Biochemist: The target is an HxlR family transcriptional regulator from Paenibacillus: MTTAKSSNNYIPKTPLTIECNVEKTLEVLGGKWAFLVLRELFDGTQRFGALQRKITNVSPRALTSTLRHLEEHGVLERHVFPTVPVTVEYSLTPKGEDLHQILKEMKLWSAKWT

The starting minibinder is: DEDEVDELLDEMVKLMLRMMRVLVRARRNGGSKADIRELRRLKAKFKRKYAEVKEFGDNSLADILFDFFEDVFNQ

Predicted complex (target, then binder):
């Protein structure tokens, strides 16, 4: 089975911490809104209105609840800027970015098996 | 009907998350034959669910999920 010689060579040297963070992040992505929010944040920091426009049909209530959920689990963080009115932005934490990194590796790995 | 489509969309997300978990496991253990078979099975099931949604007409959320699936799992 492990014909890619996973123990010997050509194995991506991703730290175990990254895999642990990814598994924990996947545990909290139970609904479509959480997944779609995470997907949009792979492209960088986003404001609430931008997320709402990009995620078709999400209600403000569902988006707010989803962002709170992901923040509480350490997947994203909220940045507040002292503008008038106050500007709030969302970006991935290192924990959330580990999933982005793994997904990039998955694309390469999936290509090897197709 | 909207309830049926919403259930299908939730199933698409569940299948995608399961595929991600299989890939994380496969990455950890070097890609077992069982993991490769399970991934292929889930990919086929995901595509069937997408087709089921499209039978109800155009659906932008289904298209977004499918585009992500294509980007990550179907080179």
């Amino acid at each position: 089975m492990t014909t890619a010689k996973s123990s010997n060579n050509y194995i991506p040297k991703t730290p175990l911490t990254i895999e642990c963070n990814v598994e924990k992040t996947l545990e909290v992505l139970g609904g479509k809104w959480a997944f779609l929010v995470l997907r949009e944040l792979f492209d960088g920091t986003q404001r609430f209105g931008a997320l709402q426009r990009k995620i078709t049909n999400v209600s403000p209530r569902a988006l707010t609840s989803t962002l709170r959920h992901l923040e509480e689990h350490g997947v994203l963080e909220r940045h507040v800027f002292p503008t008038v009115p106050v500007t709030v932005e969302y970006s991935l934490t290192p924990k959330g970015e580990d999933l982005h990194q793994i997904l990039k590796e998955m694309k390469l790995w999936s290509a090897k098996w197709t | 009907d909207e309830d049926e489509v919403d259930e299908l969309l939730d199933e698409m997300v569940k299948l995608m998350l399961r595929m991600m978990r299989v890939l994380v496991r496969a990455r950890r253990n070097g890609g077992s034959k069982a993991d490769i078979r399970e991934l292929r099975r889930l990919k086929a099931k995901f595509k069937r669910k997408y087709a089921e949604v499209k039978e109800f007409g155009d659906n932008s959320l289904a298209d977004i999920l499918f585009d992500f699936f294509e980007d990550v799992f179907n080179q």

Structural biologist: Every structure and change in binding here is computed rather than measured.

Biochemist: How do you rate Val24Phe+Arg27Ala in the binder?

Structural biologist: Very harmful, the predictions say. In the binder's first helix, Val24 lies against target Glu23 and Met106, while Arg27 forms salt bridges with target Glu19 and Glu105. Crowding and lost charge pairing could both matter, but the mutant cannot be placed reliably. The starting sequence remains the template, our best design so far.

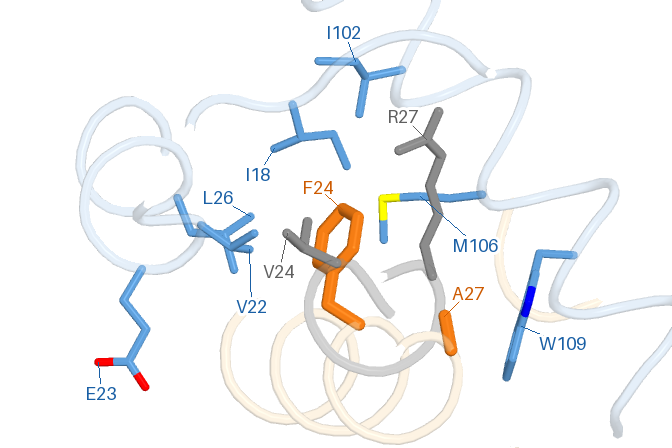
Val24Phe+Arg27Ala near target Glu23, Met106 and Trp109, with old side chains gray, new ones orange and target residues blue. In every panel, a dashed line is a polar contact in that particular model; the discussion ignores those that don't recur across predictions.

Biochemist: What would you anticipate from Ala26Lys+Arg28Tyr?

Structural biologist: A steep predicted decline. A charge replaces the small side chain against target Trp109, and target Glu23 loses its partner, binder Arg28. No dependable complex emerges to show which matters more.

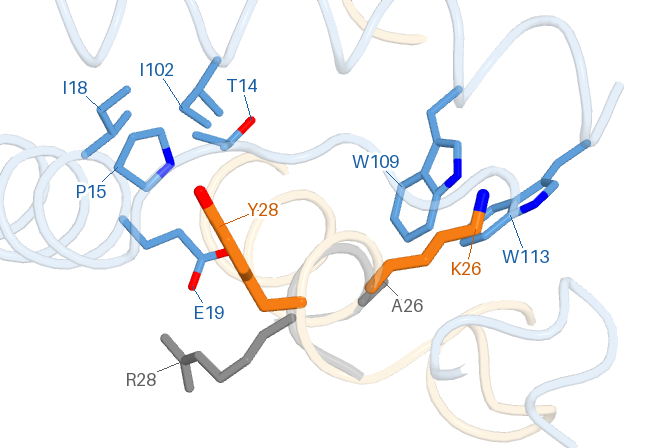
Ala26Lys+Arg28Tyr overlaid on the template's pose, near target Glu19 and Trp109.

Biochemist: Does Arg21Glu+Arg40Tyr tighten or loosen predicted binding?

Structural biologist: It loosens it greatly in the model. Binder Arg21 only grazes target Leu26, and Arg40, in the binder's second helix, has no lasting contact, so the contacts don't explain this.

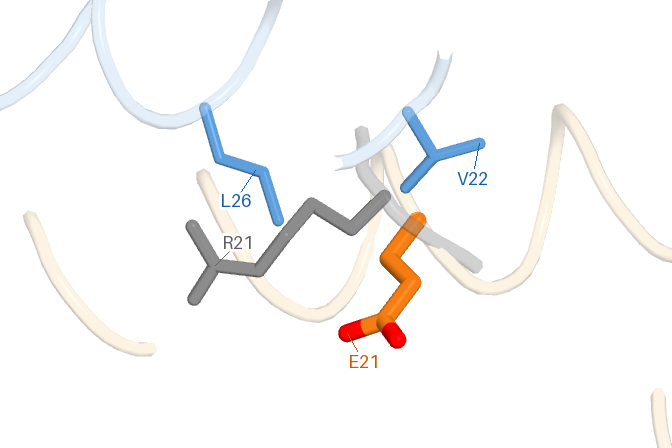
Arg21Glu beside target Val22 and Leu26.

Biochemist: Would Leu17Asp+Ala26Ser be expected to bind less well than the template?

Structural biologist: Yes, far less well, by prediction. Binder Leu17 meets target Leu29, and burying a carboxylate there is probably costly, though serine beside target Trp109 may contribute.

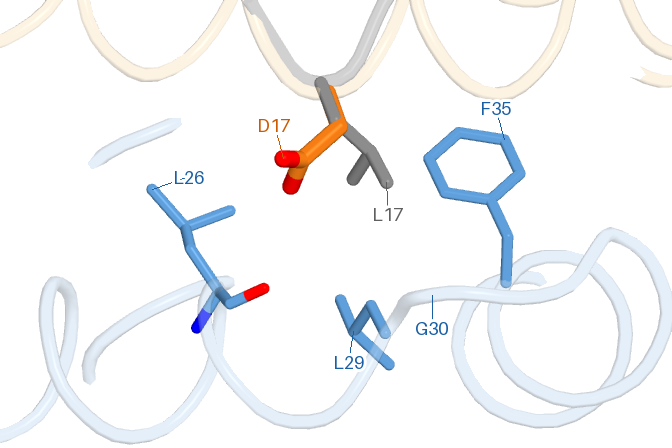
Leu17Asp overlaid on the template's pose, near target Leu26 and Leu29.

Biochemist: How does Val24Phe+Gly31Ala rate?

Structural biologist: Very harmful, as modelled. Gly31, in a binder loop, only brushes target Trp109 and Trp113. A second setback with Phe24 suggests too little room near target Met106, although neither design isolates it.

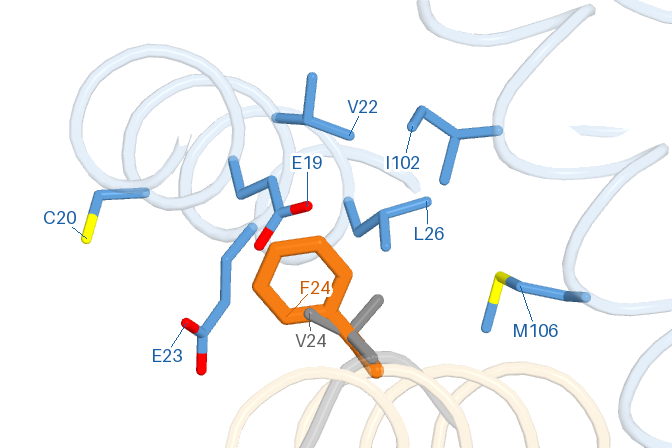
Val24Phe beside target Glu23 and Met106.

Biochemist: What would you expect from Asp71Tyr+Gln75Glu?

Structural biologist: A large computed decline. Asp71, in the binder's third helix, pairs with target Lys107, and the binder's terminal Gln75 touches that lysine and target Ala111. Tyrosine cannot keep the salt bridge, which may be the cost.

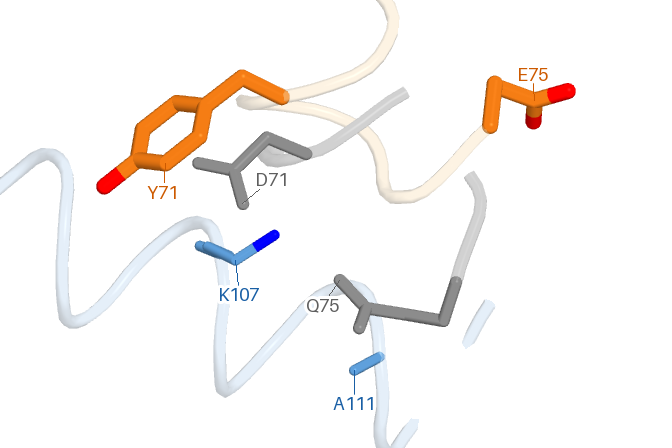
Asp71Tyr+Gln75Glu beside target Lys107 and Ala111.

Biochemist: With Arg27Ala+Ile36Leu, is modelled binding tighter or looser?

Structural biologist: Looser, the prediction suggests. Alanine lacks Arg27's charge and its reach across target Ile102 and Trp109. Leucine also reshapes the second-helix side chain resting on target Trp113, so either could be responsible.

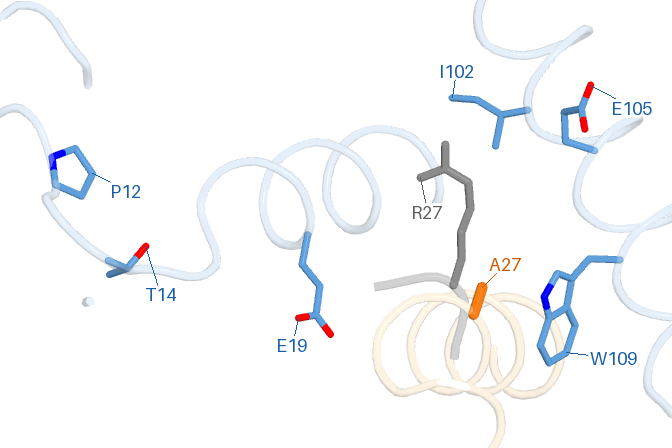
Arg27Ala near target Glu19, Glu105 and Trp109.

Biochemist: Would you predict weaker binding for Arg27Tyr+Leu65Met?

Structural biologist: Yes, it is predicted to be weaker. Tyrosine offers bulk but no positive charge for the target's glutamates, and flexible methionine may fit target Phe35 less snugly than the binder's third-helix Leu65.

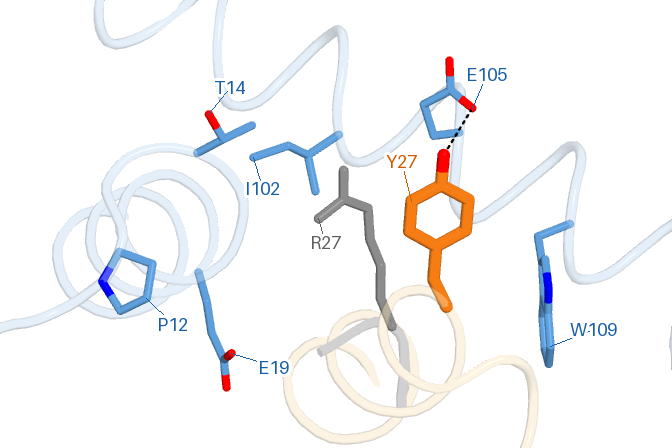
Arg27Tyr near target Glu19, Glu105 and Trp109.

Biochemist: What is your rating of Leu17Val+Phe68Tyr?

Structural biologist: Harmful, going by the prediction. Valine shortens the side chain facing target Leu29. Binder Phe68 nestles among target Phe35, Arg39 and Leu103, where an added hydroxyl might fit poorly, though the new arrangement is uncertain.

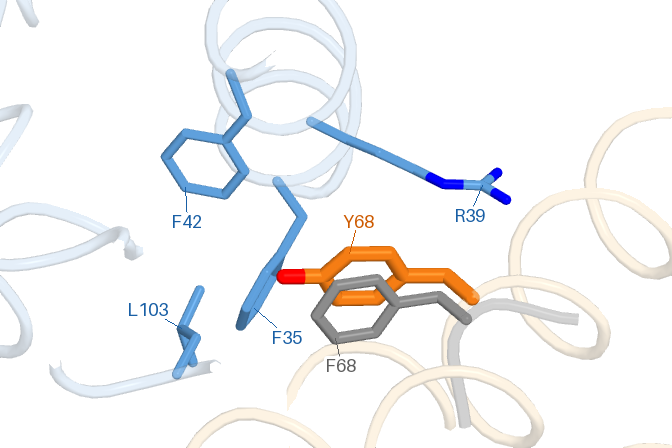
Phe68Tyr among target Phe35, Arg39 and Leu103.

Biochemist: What outcome would you anticipate for Met16Gln+Asp71Asn?

Structural biologist: A sharp drop in predicted binding. The binder's greasy contact with target Phe35 turns polar, and its partner for target Lys107 turns neutral. Sizes hardly change, which points toward chemistry.

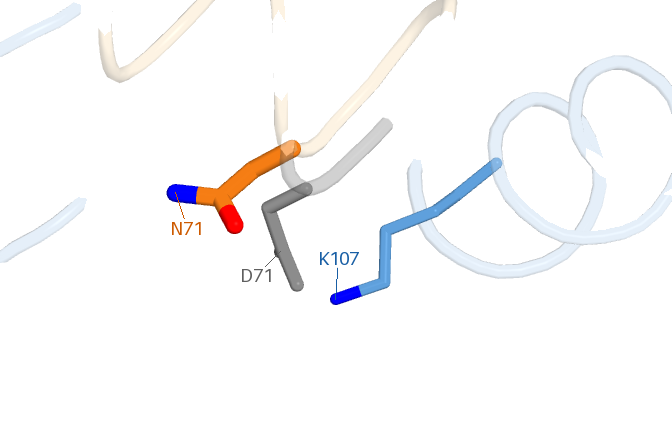
Asp71Asn beside target Lys107.

Biochemist: Is predicted binding tightened or loosened by Leu17Val+Asp71Glu?

Structural biologist: Seemingly neither, so the template stays. Binder Val17 touches target Leu26 and Leu29, and Glu71 keeps the bridge to target Lys107, though some packing elsewhere disappears. Valine's tolerance here casts suspicion on Phe68Tyr earlier, unless Glu71 is compensating.

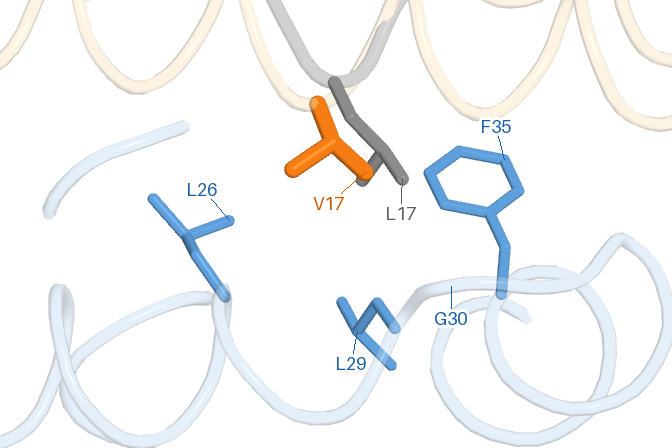
Leu17Val beside target Leu26 and Leu29.

Biochemist: Would Arg21Leu+Arg28Glu be predicted to bind less well?

Structural biologist: Yes, much less well in the model. Binder Arg21 has little contact to lose, whereas reversing Arg28's charge could turn attraction to target Glu23 into repulsion.

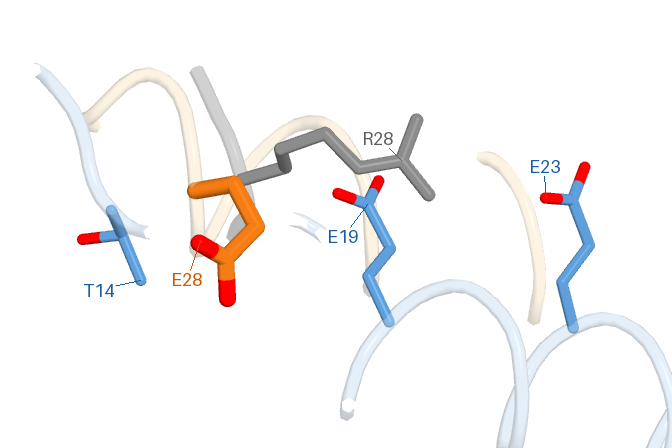
Arg28Glu near target Glu19 and Glu23.

Biochemist: How do you rate Leu61Thr+Val72Thr?

Structural biologist: Beneficial, by prediction, and it becomes the template. In the binder's third helix, Leu61 leans on target Trp33, whereas Thr61 merely skims target Leu36 and Thr56. Binder position 72 stays at the edge of target Leu103, Met106, Lys107 and Ser110. These contacts leave the gain unexplained.

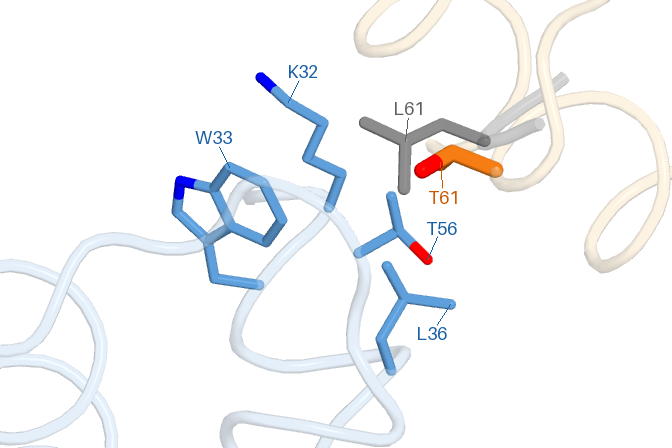
Leu61Thr near target Trp33, Leu36 and Thr56.

Biochemist: What would you expect of Leu17Tyr+Ala26Ile?

Structural biologist: A large predicted improvement, and both mutations carry forward. Tyr17 extends leucine's contact with target Leu29 to Leu26 and Phe35, and hydrogen-bonds to the backbone of target Gly30. Binder Asp10 gains a hydrogen bond to target Lys32's backbone. Ile26 only grazes target Trp109, and packing on that tryptophan and Trp113 recedes, so tyrosine's broad ring and hydroxyl seem the likelier help, though they aren't isolated.

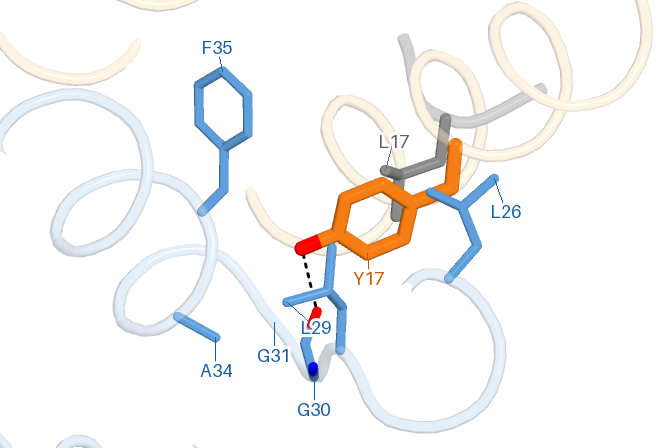
Leu17Tyr among target Leu26, Leu29, Gly30 and Phe35.

Biochemist: Does Asp10Glu+Leu65Gln tighten or loosen modelled binding?

Structural biologist: It is predicted to loosen it severely. Binder Asp10 holds target Lys32 by both salt bridge and backbone hydrogen bond, which a longer acid might disturb. Glutamine also puts an amide where leucine meets target Phe35. Without a trustworthy pose, both reasons are conjecture.

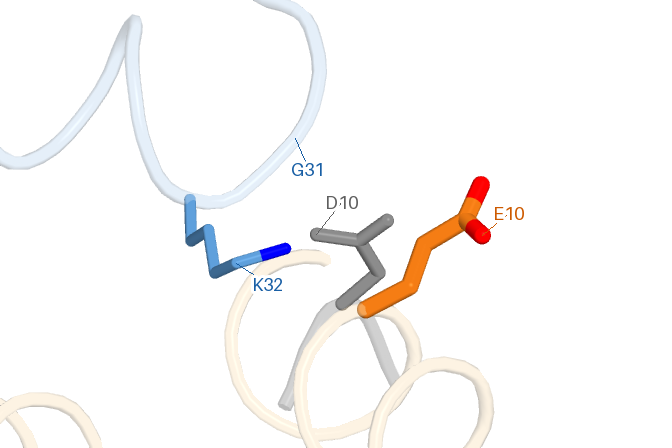
Asp10Glu overlaid on the template's pose, beside target Gly31 and Lys32.

Biochemist: Would Arg21Phe+Ser60Pro be expected to bind less well than the template?

Structural biologist: No, it is predicted to bind better, and becomes the template. Binder Arg21 by now rests on target Leu26, while Phe21, in a shifted pose, meets target Ile18, Val22 and Thr25, a largely nonpolar patch that plausibly suits a ring. Binder Val13 and Lys14 gain contact with target Gly30, though Tyr17 leaves target Phe35. Pro60 loses serine's faint contact with target Thr56 but could act through the binder's backbone.

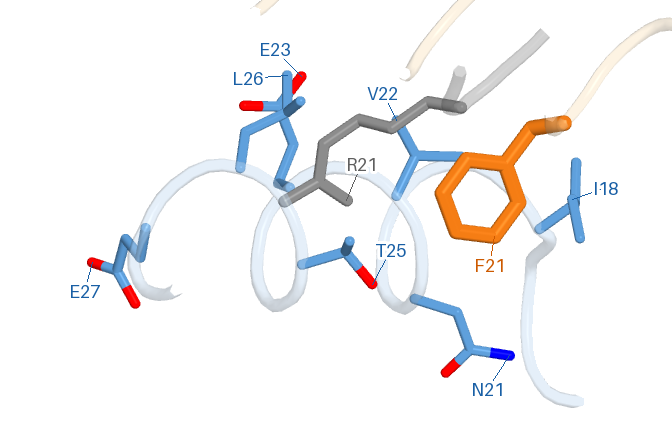
Arg21Phe near target Ile18, Val22 and Thr25.

Biochemist: How does Tyr17Lys+Phe21Arg rate?

Structural biologist: Very harmful, as computed. The pose shifts, with Lys17 hydrogen-bonding to the backbone of target Leu26 and Leu29, and Arg21 pairing with target Glu23. These polar links apparently cannot repay the rings' lost packing on target Leu99, Ile18, Val22 and Thr25, or binder Asp10's lost backbone bond.

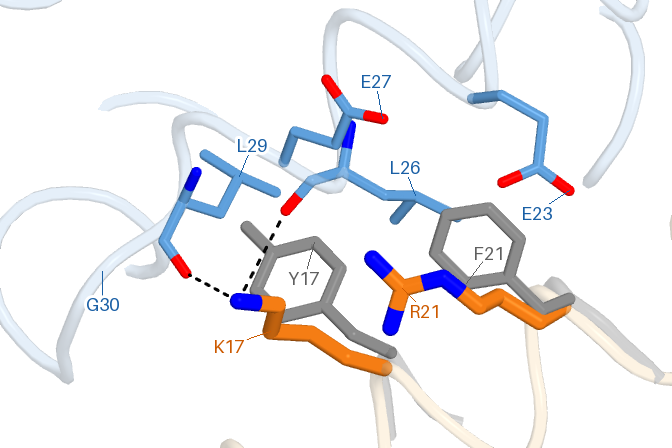
Tyr17Lys+Phe21Arg near target Glu23, Leu26 and Leu29, with the old binder overlaid on the new pose.

Biochemist: What would you anticipate from Leu9Gln+Arg27Ala?

Structural biologist: A decline in predicted binding. Gln9 keeps leucine's contact with target Lys32 and adds a hydrogen bond. Ala27 still touches target Trp109 but loses the bridge to Glu105, and some packing on target Arg39 and Lys107 goes too. Every design replacing binder Arg27 fares worse, suggesting it matters, though it never changes alone.

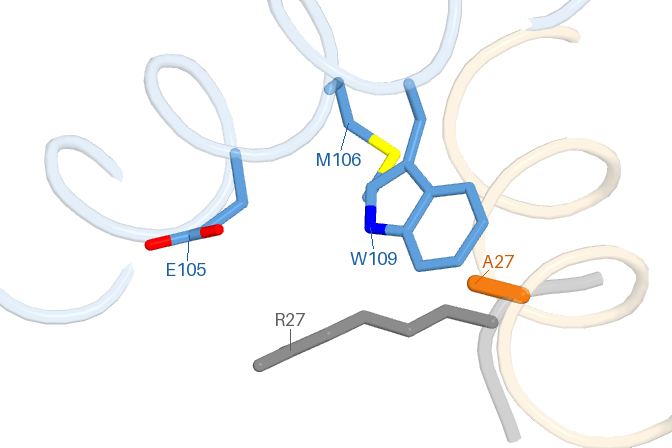
Arg27Ala beside target Glu105 and Trp109.

Biochemist: Which design comes out best overall?

Structural biologist: The one carrying Leu17Tyr+Arg21Phe+Ala26Ile+Ser60Pro+Leu61Thr+Val72Thr, with a confidently modelled interface and far better predicted binding than the start: DEDEVDELLDEMVKLMYRMMFVLVRIRRNGGSKADIRELRRLKAKFKRKYAEVKEFGDNPTADILFDFFEDTFNQ

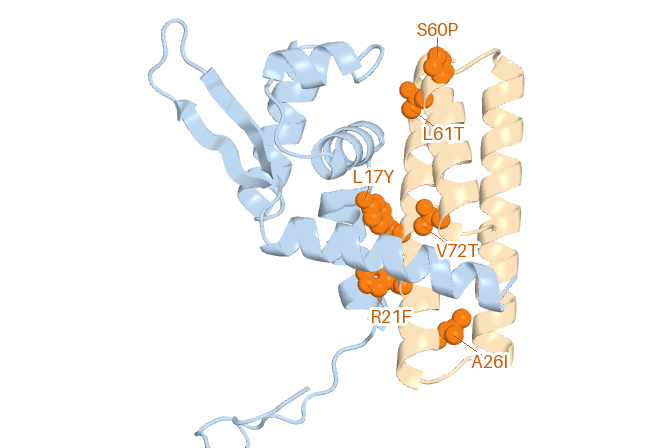
The final complex, with the target pale blue, the binder pale orange and mutated side chains as orange spheres.

Biochemist: What does this target want from a binder?

Structural biologist: The predictions favor a hydrophobic center. Aromatic rings at binder positions 17 and 21 cover the target's Ile18 to Leu29 stretch, binder Met20, Leu23 and Val24 meet its Leu99 to Met106 stretch, and binder Val13, Met16, Leu65 and Phe68 surround target Phe35.

Around that center they favor matched charges: binder Asp6 and Asp10 by target Lys32, Arg27 by target Glu105, an arginine by target Glu23, and an acid at binder position 71 by target Lys107. Threonine is accommodated at binder positions 61 and 72.

They disfavor charges or amides in the center, phenylalanine at binder position 24, and removing or reversing the paired charges. Because the mutations come in pairs, each single-position preference remains an inference.